# Fitting a nanobody to a greasy patch with an acidic rim

How do you grip a surface that offers only small hydrophobic side chains, bordered by carboxylates? Such side chains bury little area, and a carboxylate gives up its water reluctantly unless something takes its place. That is the problem posed by a mostly helical site on a phosphopantetheine binding protein from Actinomycetes.

Our binder is a 118-residue nanobody. Every structure and binding effect here is computed, and none is measured.

Target sequence: MDDMLVSGSAPASSQDDLRRWLTARVADYLECPAEGIDPLVPLGEYGLDSVVALAVAGEIEDHLNVTLDSTVLWDHPSIDALARYLHPTD

Starting nanobody: QVQLVESGGGLVQAGGSLRLSCAASGSDSVFRVMGWYRQAPGKQRDFLAVITSSGSTEYADSVKGRFTISRDNAKNTAYLQMNSLKVEDTAVYYCAAVRSGERPKRYWGQGTQVTVSS

Predicted starting complex, target first:
């Protein structure tokens, strides 16, 4: 799973790749299948706490080579919200 | 082999202070995230505080203003300064640390007892 093509030339396809990648990372931390995670449900409802949230934020920074506010998973608490924030269709 | 060892727990009167330490050993890597939890008898383990390697922090509402997390990246050590302690803070305090990458994993310490007497 790579999102190294985050450019803006194919935002829907690239945003979908990011959703899949995020889902896989979260599933690893929750130790559950990726199919069990609804991208519209706030991740706190799956028991994802602040330690894991900040760990995931760091993984996103490394994956996309960006700097994020530490509040990013609180401001955008679902996989869908995160993907739309990180890879807007513009 | 990664090991986390908590220290600094003990008995303290209400209103007092303690400073907990969590030293990580068995890895040359800096942990991206380190945090503190606590568990009172018969209760779930509750999140308290977290700090990233860049210094960003978050706290549970129940401890904001009283607890301060910090870390020394060179020593792979996190600290929890606990002020204005209450009897309700009595618990076993656990350190957690997260290694990121292809195989992310949260590591736990063995815990240190904090007892706050009235």
């Amino acid at each position: 799973m790579d999102d190294m093509l985050v450019s803006g030339s194919a935002p829907a396809s690239s945003q979908d790749d990011l959703r899949r990648w995020l889902t896989a990372r979260v599933a690893d931390y929750l130790e559950c299948p990726a199919e069990g995670i609804d991208p519209l449900v706030p991740l706190g409802e799956y028991g994802l706490d602040s330690v894991v949230a900040l760990a995931v934020a760091g993984e996103i920074e490394d994956h996309l080579n960006v700097t994020l506010d530490s509040t990013v998973l609180w401001d955008h608490p679902s996989i869908d919200a995160l993907a739309r924030y990180l890879h807007p269709t513009d | 082999q990664v090991q986390l060892v908590e220290s600094g727990g003990g008995l303290v009167q209400a209103g007092g202070s303690l400073r907990l330490s969590c030293a990580a050993s068995g890895s040359d890597s800096v942990f991206r995230v380190m945090g503190w939890y606590r568990q009172a008898p018969g209760k779930q383990r509750d999140f308290l505080a977290v700090i990233t390697s860049s210094g960003s922090t978050e706290y549970a509402d129940s401890v904001k203003g009283r607890f301060t997390i910090s870390r020394d990246n060179a020593k792979n050590t996190a600290y929890l300064q606990m002020n204005s302690l209450k009897v309700e803070d009595t618990a076993v305090y656990y350190c957690a640390a997260v290694r990121s990458g292809e195989r992310p994993k949260r590591y736990w310490g063995q815990g240190t007892q904090v007892t706050v007497s009235s």

Numbering runs sequentially along each chain, without an antibody scheme. At the outset, the binder's Val33, Phe47, Val50 and Thr52 cover a patch formed by target Ser50, Val51, Leu54 and Ala55. Its Val98 and Pro104 meet target Tyr29, while Arg32 and Arg106 pair with target Asp62 and Asp49, respectively. Each mutant is built on, and compared with, the best nanobody so far: the working design.

## 1. Val33Ala and Arg103Ser

With Val33Ala and Arg103Ser on the binder, predicted binding goes down. Val33, in CDR1, rests against target Val51, Leu54 and Ala55, whereas alanine only grazes the first two. Position 103, in CDR3, has no lasting contact with either side chain. A thinner hydrophobic contact is the likely cost, though the mutations are not tested separately. Neither is kept.

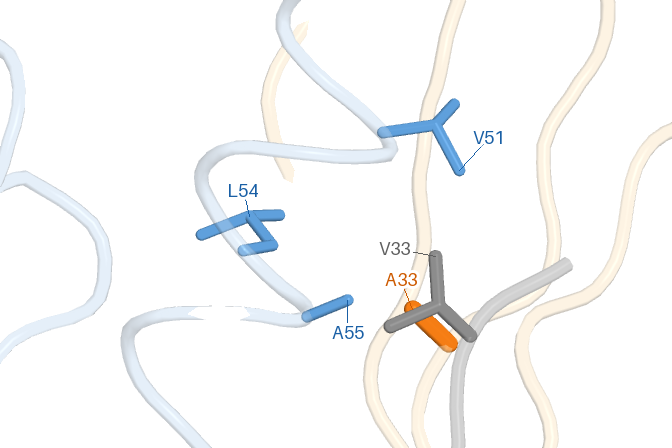
Val33Ala beside target Val51, Leu54 and Ala55, with the old side chain gray, the new one orange and target residues blue. Dashes in these pictures mark polar contacts in a single prediction; the discussion ignores those that don't recur across predictions.

## 2. Arg32Gln and Glu102Pro

The Arg32Gln, Glu102Pro mutant is predicted to lose a great deal of affinity. Arg32, in CDR1, lies against target Gly58 and forms a salt bridge with target Asp62, while Glu102, in CDR3, just brushes target Arg25. The mutant has no reliable modelled position on the target. Glutamine removes the charge and proline restricts the loop, so either could be responsible. Both are dropped.

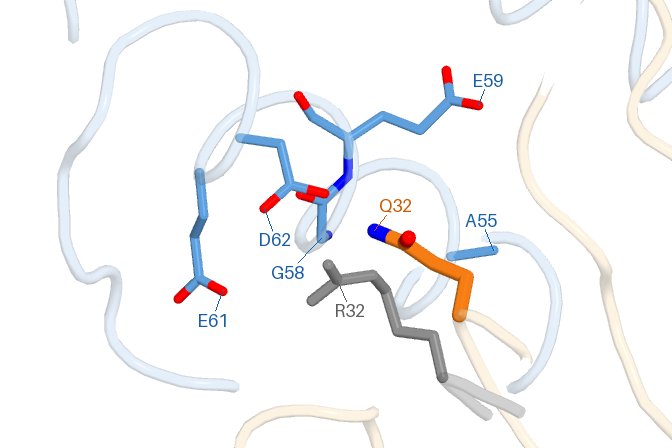
Arg32Gln near target Gly58, Glu59, Glu61 and Asp62.

## 3. Arg32Phe and Val50Leu

Should the binder carry Arg32Phe and Val50Leu, its predicted affinity will fall sharply. Again, no trustworthy complex emerges. Phenylalanine cannot replace the salt bridge to target Asp62, and leucine may be too long for the CDR2 spot where Val50 meets target Ser50, Val51 and Leu54. The starting nanobody remains the working design.

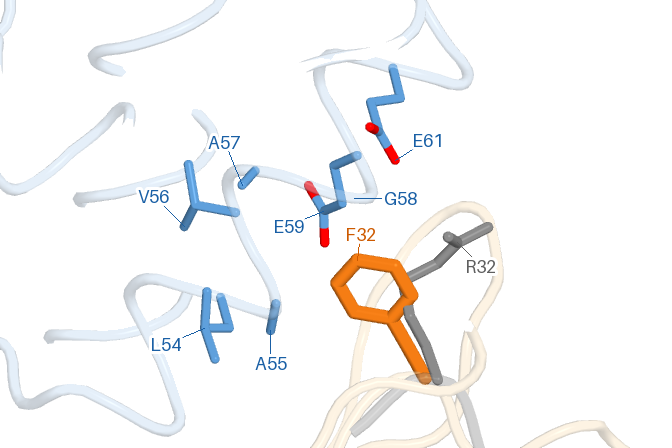
Arg32Phe, with the mutant laid onto the earlier design's pose, near target Leu54, Ala55, Gly58, Glu59 and Glu61.

## 4. Val33Ile and Arg106Gln

Val33Ile with Arg106Gln sends predicted binding far down. Isoleucine adds a carbon where valine already meets the target's hydrophobic patch, and glutamine gives up CDR3's salt bridge to target Asp49. The mutant cannot be placed with confidence, so crowding and lost charge are both only possible explanations. The pair is discarded.

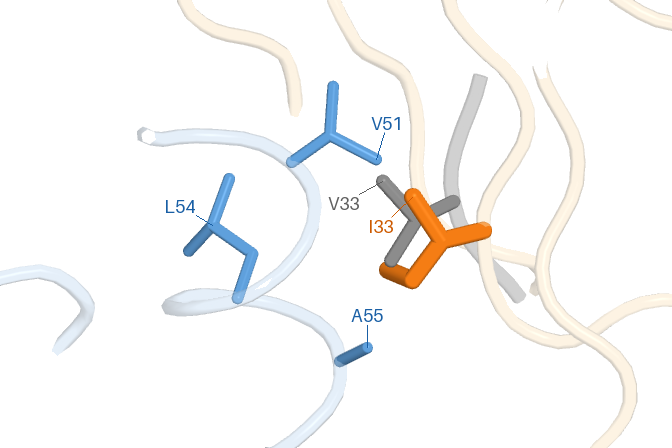
Val33Ile beside target Val51, Leu54 and Ala55.

## 5. Thr52Asn and Glu58Asp

Together, Thr52Asn and Glu58Asp in CDR2 are predicted to enhance affinity. The binder's Glu58 leans on target Trp74, but the shorter aspartate sits against target Ser50 and hydrogen-bonds to it. Asn52 touches target Leu54 more lightly than threonine does, and Pro104 gains contact with target Asp28. A carboxylate is a good partner for a serine hydroxyl, which may explain the gain, although neither mutation is isolated. Both enter the working design.

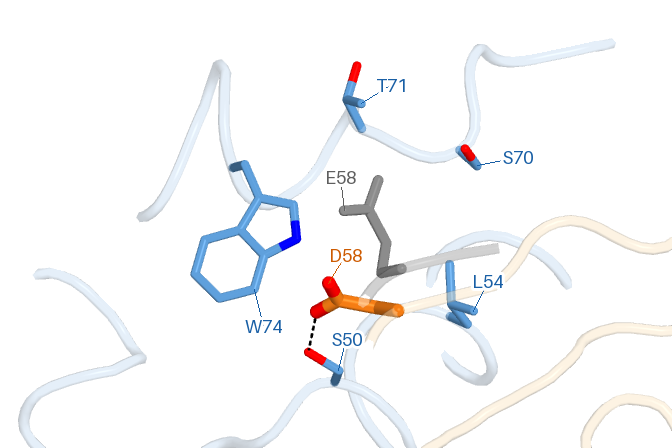
Glu58Asp among target Ser50, Leu54, Ser70, Thr71 and Trp74.

## 6. Val33Ile and Val98Thr

Give the binder Val33Ile and Val98Thr, and its expected affinity drops steeply. Val33 now contacts target Leu54 and Ala55, while Val98, in CDR3, contacts target Tyr29 and Ala55. No dependable pose is found for the mutant. Threonine puts a hydroxyl into a largely nonpolar contact, but isoleucine at 33 also featured in an earlier loss, so the blame is uncertain. Neither stays.

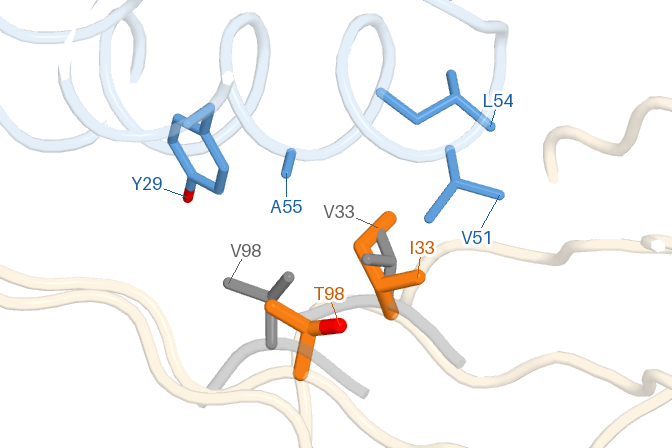
Val33Ile and Val98Thr near target Tyr29, Val51, Leu54 and Ala55.

## 7. Arg106His

With Arg106His on the binder, predicted binding is far weaker, and no convincing complex forms. Histidine is shorter than arginine and mostly uncharged at neutral pH, making it a poor substitute in the salt bridge to target Asp49. Along with the glutamine mutant, this suggests that the design at this stage relies on that ion pair. Arg106 stays.

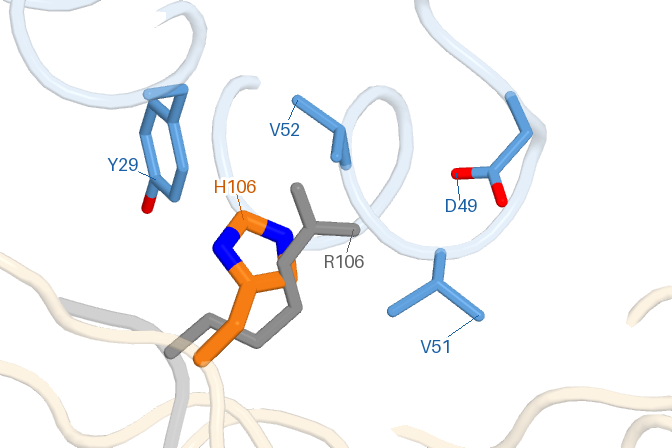
Arg106His near target Tyr29, Asp49, Val51 and Val52.

## 8. Arg32Lys

Arg32Lys is an affinity-reducing change in the prediction. In the working design, Arg32 lies along target Ala55, Gly58 and Glu59, hydrogen-bonds to the backbone of target Gly58 and pairs with target Asp62. Lysine retains only the salt bridge. Charge alone appears insufficient: arginine's flat guanidinium group offers more surface and more hydrogen-bond donors. Lysine is set aside.

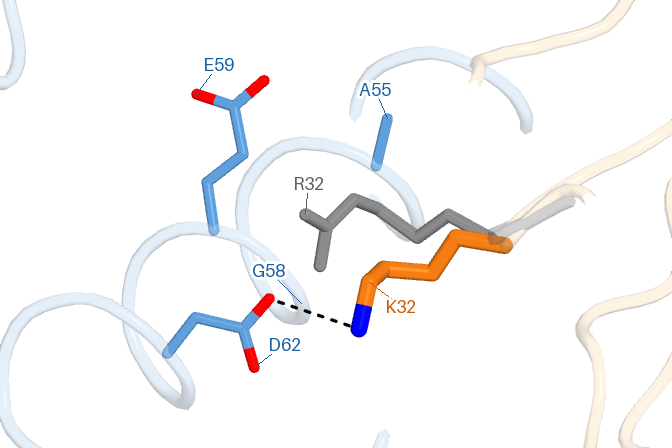
Arg32Lys beside target Ala55, Gly58, Glu59 and Asp62.

## 9. Gly35Ser

Should the binder carry Gly35Ser, its predicted affinity will rise. Glycine and serine alike only skim target Val51 from the end of CDR1, so the local contact does not explain this. Elsewhere, Asn52 settles against target Leu54 and hydrogen-bonds to its backbone, and the binder's Ser54 bonds to target Glu61. Framework Tyr37 lets go of target Asp49 and Val51. Serine may subtly reseat the binder in favor of CDR2, and it joins the working design.

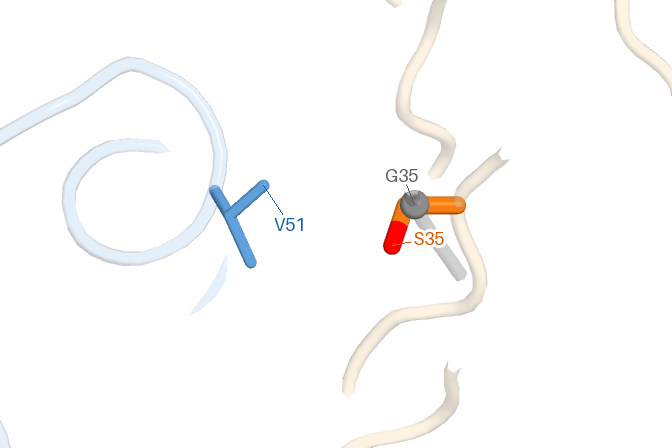
Gly35Ser beside target Val51.

## 10. Ser54Tyr

Ser54Tyr leaves predicted binding essentially flat. The CDR2 serine hydrogen-bonds to target Glu61. Tyrosine instead spreads across target Gly58, Glu61 and Asp62, and bonds to the last of these. The extra surface may be offset by the cost of stripping water from two carboxylates. The working design keeps serine.

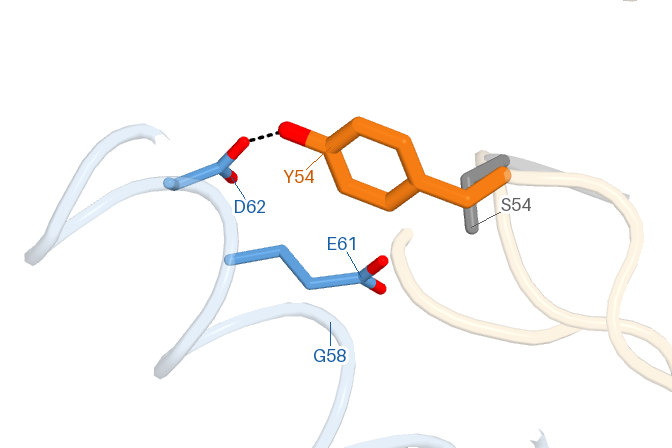
Ser54Tyr beside target Gly58, Glu61 and Asp62.

## 11. Thr57Val and Pro104Gln

The Thr57Val, Pro104Gln mutant is expected to have reduced affinity. In CDR2, Thr57 grazes target Leu54 and Ser70, and valine grazes only the leucine. The bigger difference is in CDR3, where Pro104 nestles against target Asp28 and Tyr29 but glutamine finds no stable partner. Losing proline's rigid ring beside an aromatic is the likelier cause, though it is not isolated. Both are rejected.

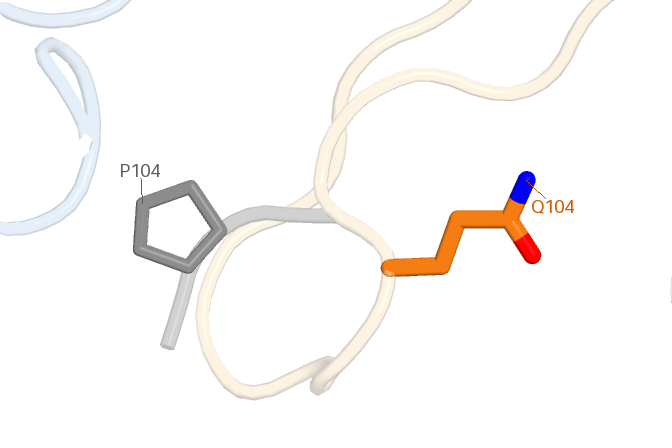
Pro104Gln, with the old binder laid onto the new pose and no target residue close enough to be drawn.

## 12. Ser56Asp and Asp58Ser

If the binder takes Ser56Asp and Asp58Ser, its predicted affinity falls a long way. Asp56 preserves serine's contact with target Ser70 but brings negative charge close to target Glu61. Ser58 still hydrogen-bonds to target Ser50, without aspartate's snug fit, and Asn52 loses its bond to the target backbone. Repulsion and a looser CDR2 could both contribute. The working design is unchanged.

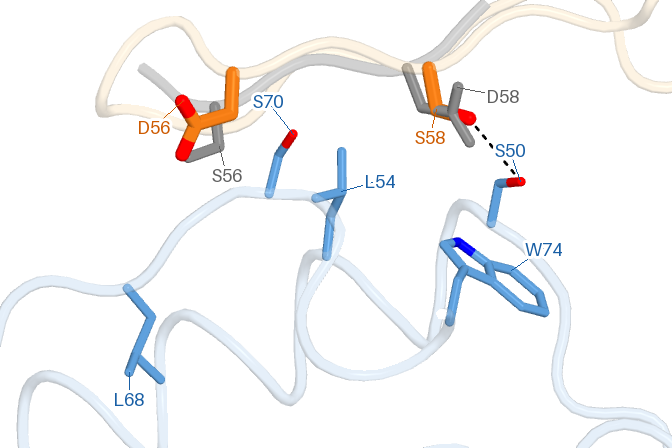
Ser56Asp and Asp58Ser near target Ser50, Leu54, Leu68, Ser70 and Trp74.

## 13. Asp28Ile and Asn52Thr

With Asp28Ile and Asn52Thr on the binder, predicted binding is much lower. Position 28, in CDR1, has no persistent target contact in either form. The restored Thr52 touches target Leu54 but lacks asparagine's hydrogen bond to its backbone. Phe47 and Val50 also lose target Ser50, and Ser54 loses target Glu61, although Arg106 regains a lapsed salt bridge to target Asp49. Asparagine's amide may help hold CDR2 in place, but an indirect effect of Ile28 is possible. Neither mutation is kept.

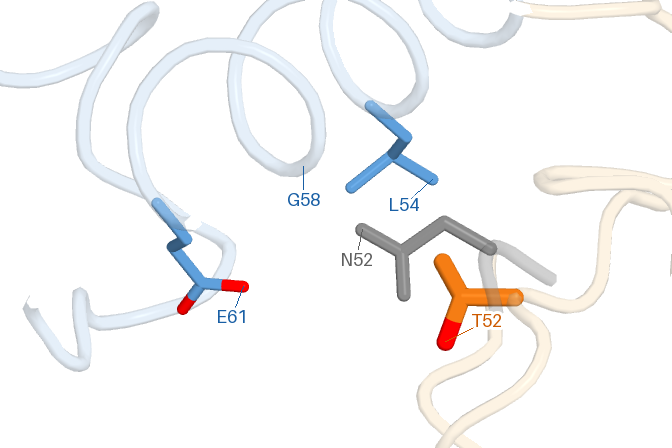
Asn52Thr near target Leu54, Gly58 and Glu61.

## 14. Ser54Tyr and Val98Ile

Ser54Tyr combined with Val98Ile is predicted to enhance affinity. Tyrosine again trades the bond to target Glu61 for one to target Asp62, covering both acids and target Gly58. Ile98, like valine, rests on target Tyr29. Because Ser54Tyr alone is neutral on this same design, the gain seems to need isoleucine, by itself or together with tyrosine. Its extra carbon may fit the aromatic ring better, though its contact partner is unchanged. Both are carried forward.

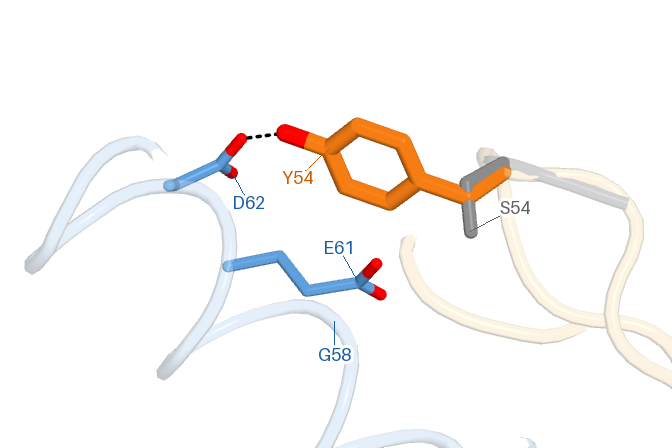
Ser54Tyr beside target Gly58, Glu61 and Asp62.

## 15. Ser53Arg

Should the binder carry Ser53Arg, its predicted affinity will fall sharply. The CDR2 serine has no regular partner, while arginine forms salt bridges with target Glu61 and Asp62 and bonds to the backbone of target Gly58. Ile98 also reaches target Ala55. However, Asn52 loses its backbone bond, Tyr54 leaves target Gly58 and Phe47 leaves target Ser50. Arginine seems to intrude on a region Arg32 and Tyr54 already serve, disturbing more than it adds. Serine stays.

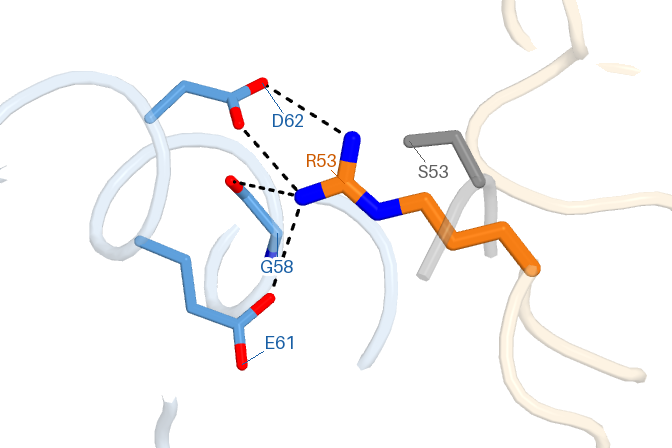
Ser53Arg beside target Gly58, Glu61 and Asp62.

## 16. Ser53Arg and Glu102Gly

Ser53Arg with Glu102Gly brings predicted binding down. Arginine makes the same bonds as before, while Asn52 loses target Leu54 altogether and Phe47 again loses target Ser50. In CDR3, the backbone of Glu102 hydrogen-bonds to target Arg25, which glycine merely brushes. The drop is smaller than with Ser53Arg alone, for reasons the contacts do not reveal. Both mutations are dropped.

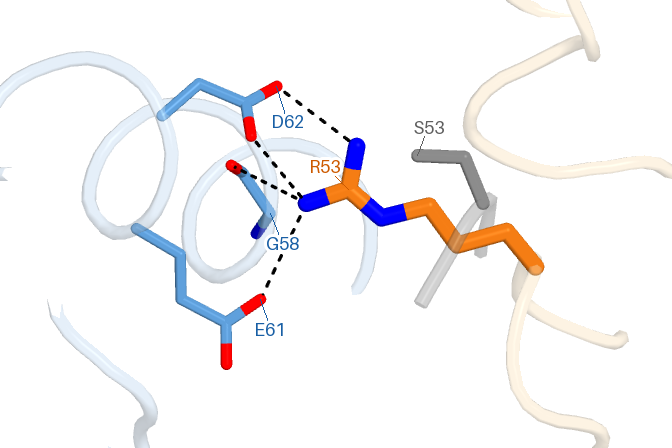
Ser53Arg, from the double mutant, beside target Gly58, Glu61 and Asp62.

## 17. Met34Phe and Glu102Gly

The Met34Phe, Glu102Gly mutant is predicted to be roughly affinity-neutral. Neither residue at 34, in CDR1, holds a contact with the target. This time Gly102 keeps the backbone bond to target Arg25, which need not involve a glutamate side chain. Asp58 gains target Trp74, while Arg32 loses its bond to target Gly58 and Gly101 its bond to target Arg25. These shifts may roughly cancel, and the working design stands.

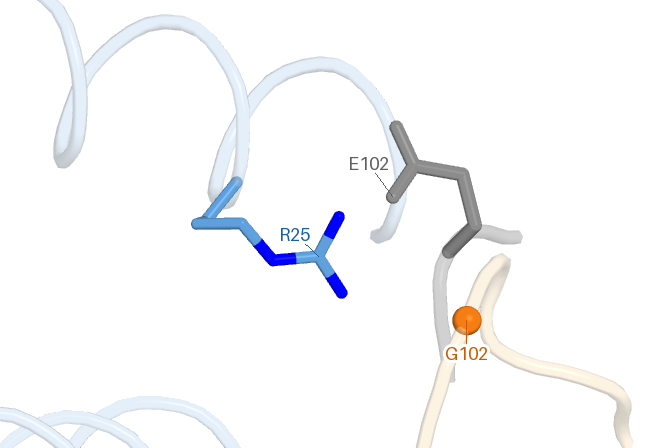
Glu102Gly beside target Arg25.

## 18. Val33Leu

If the binder carries Val33Leu, its expected affinity plunges, and the complex can no longer be modelled reliably. Valine sits against target Leu54 and Ala55, where leucine's longer reach may hold the surfaces apart. Alanine and isoleucine also appear only in losing mutants, albeit alongside other mutations, which suggests a space sized for valine. Val33 stays.

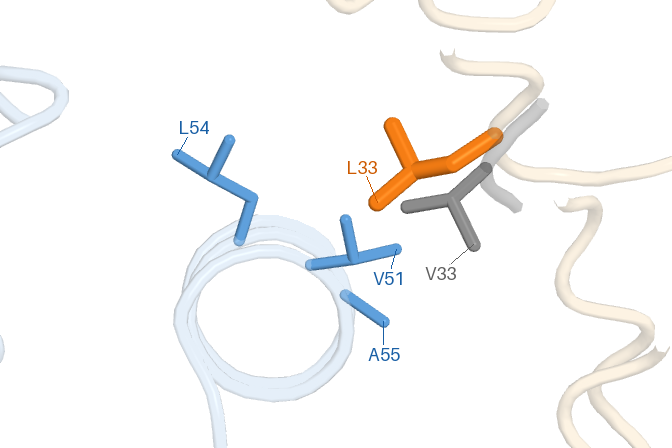
Val33Leu beside target Val51, Leu54 and Ala55.

## What this target wants

The best design overall is mutant 14, carrying Gly35Ser, Thr52Asn, Ser54Tyr, Glu58Asp and Val98Ile. It is predicted to bind far better than the starting nanobody, with a confidently modelled interface.

Final nanobody: QVQLVESGGGLVQAGGSLRLSCAASGSDSVFRVMSWYRQAPGKQRDFLAVINSYGSTDYADSVKGRFTISRDNAKNTAYLQMNSLKVEDTAVYYCAAIRSGERPKRYWGQGTQVTVSS

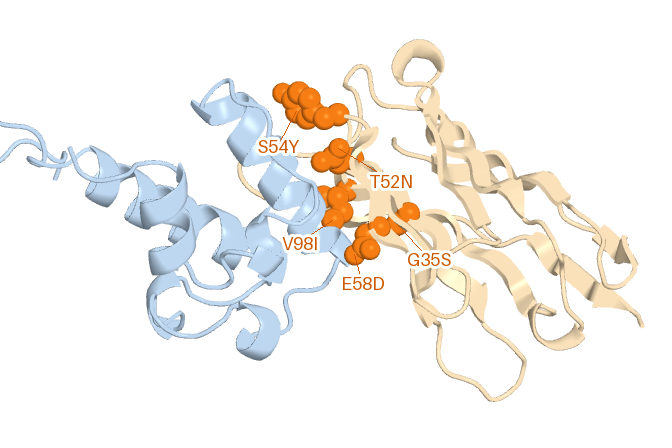
The whole final complex, with the target pale blue, the binder pale orange and side chains that differ from the start as orange spheres.

At the center, the predictions favor a closely sized hydrophobic surface: the binder's Val33, Phe47 and Val50 over target Ser50, Val51, Leu54 and Ala55. Target Tyr29 suits nonpolar partners, here Ile98 and Pro104, while the backbone of binder residues 101 and 102 engages target Arg25.

Around that center, they favor precise polar contacts. Arg32 supplies charge for target Asp62 and a bond to the target backbone. Asn52 bonds to the backbone of target Leu54, and Asp58 to target Ser50. Ser35 appears to help indirectly, and Tyr54 covers the acidic rim but brings no gain alone. Arg106 is worth keeping on earlier evidence, although its salt bridge is absent from the final model.

The predictions argue against resizing Val33, replacing Arg32 or putting polar side chains at 98 and 104, and against an acid at 56, near target Glu61. Much of that evidence comes from paired mutations. They also disfavor arginine at 53: even on an acidic surface, new salt bridges can come at the expense of a better overall fit.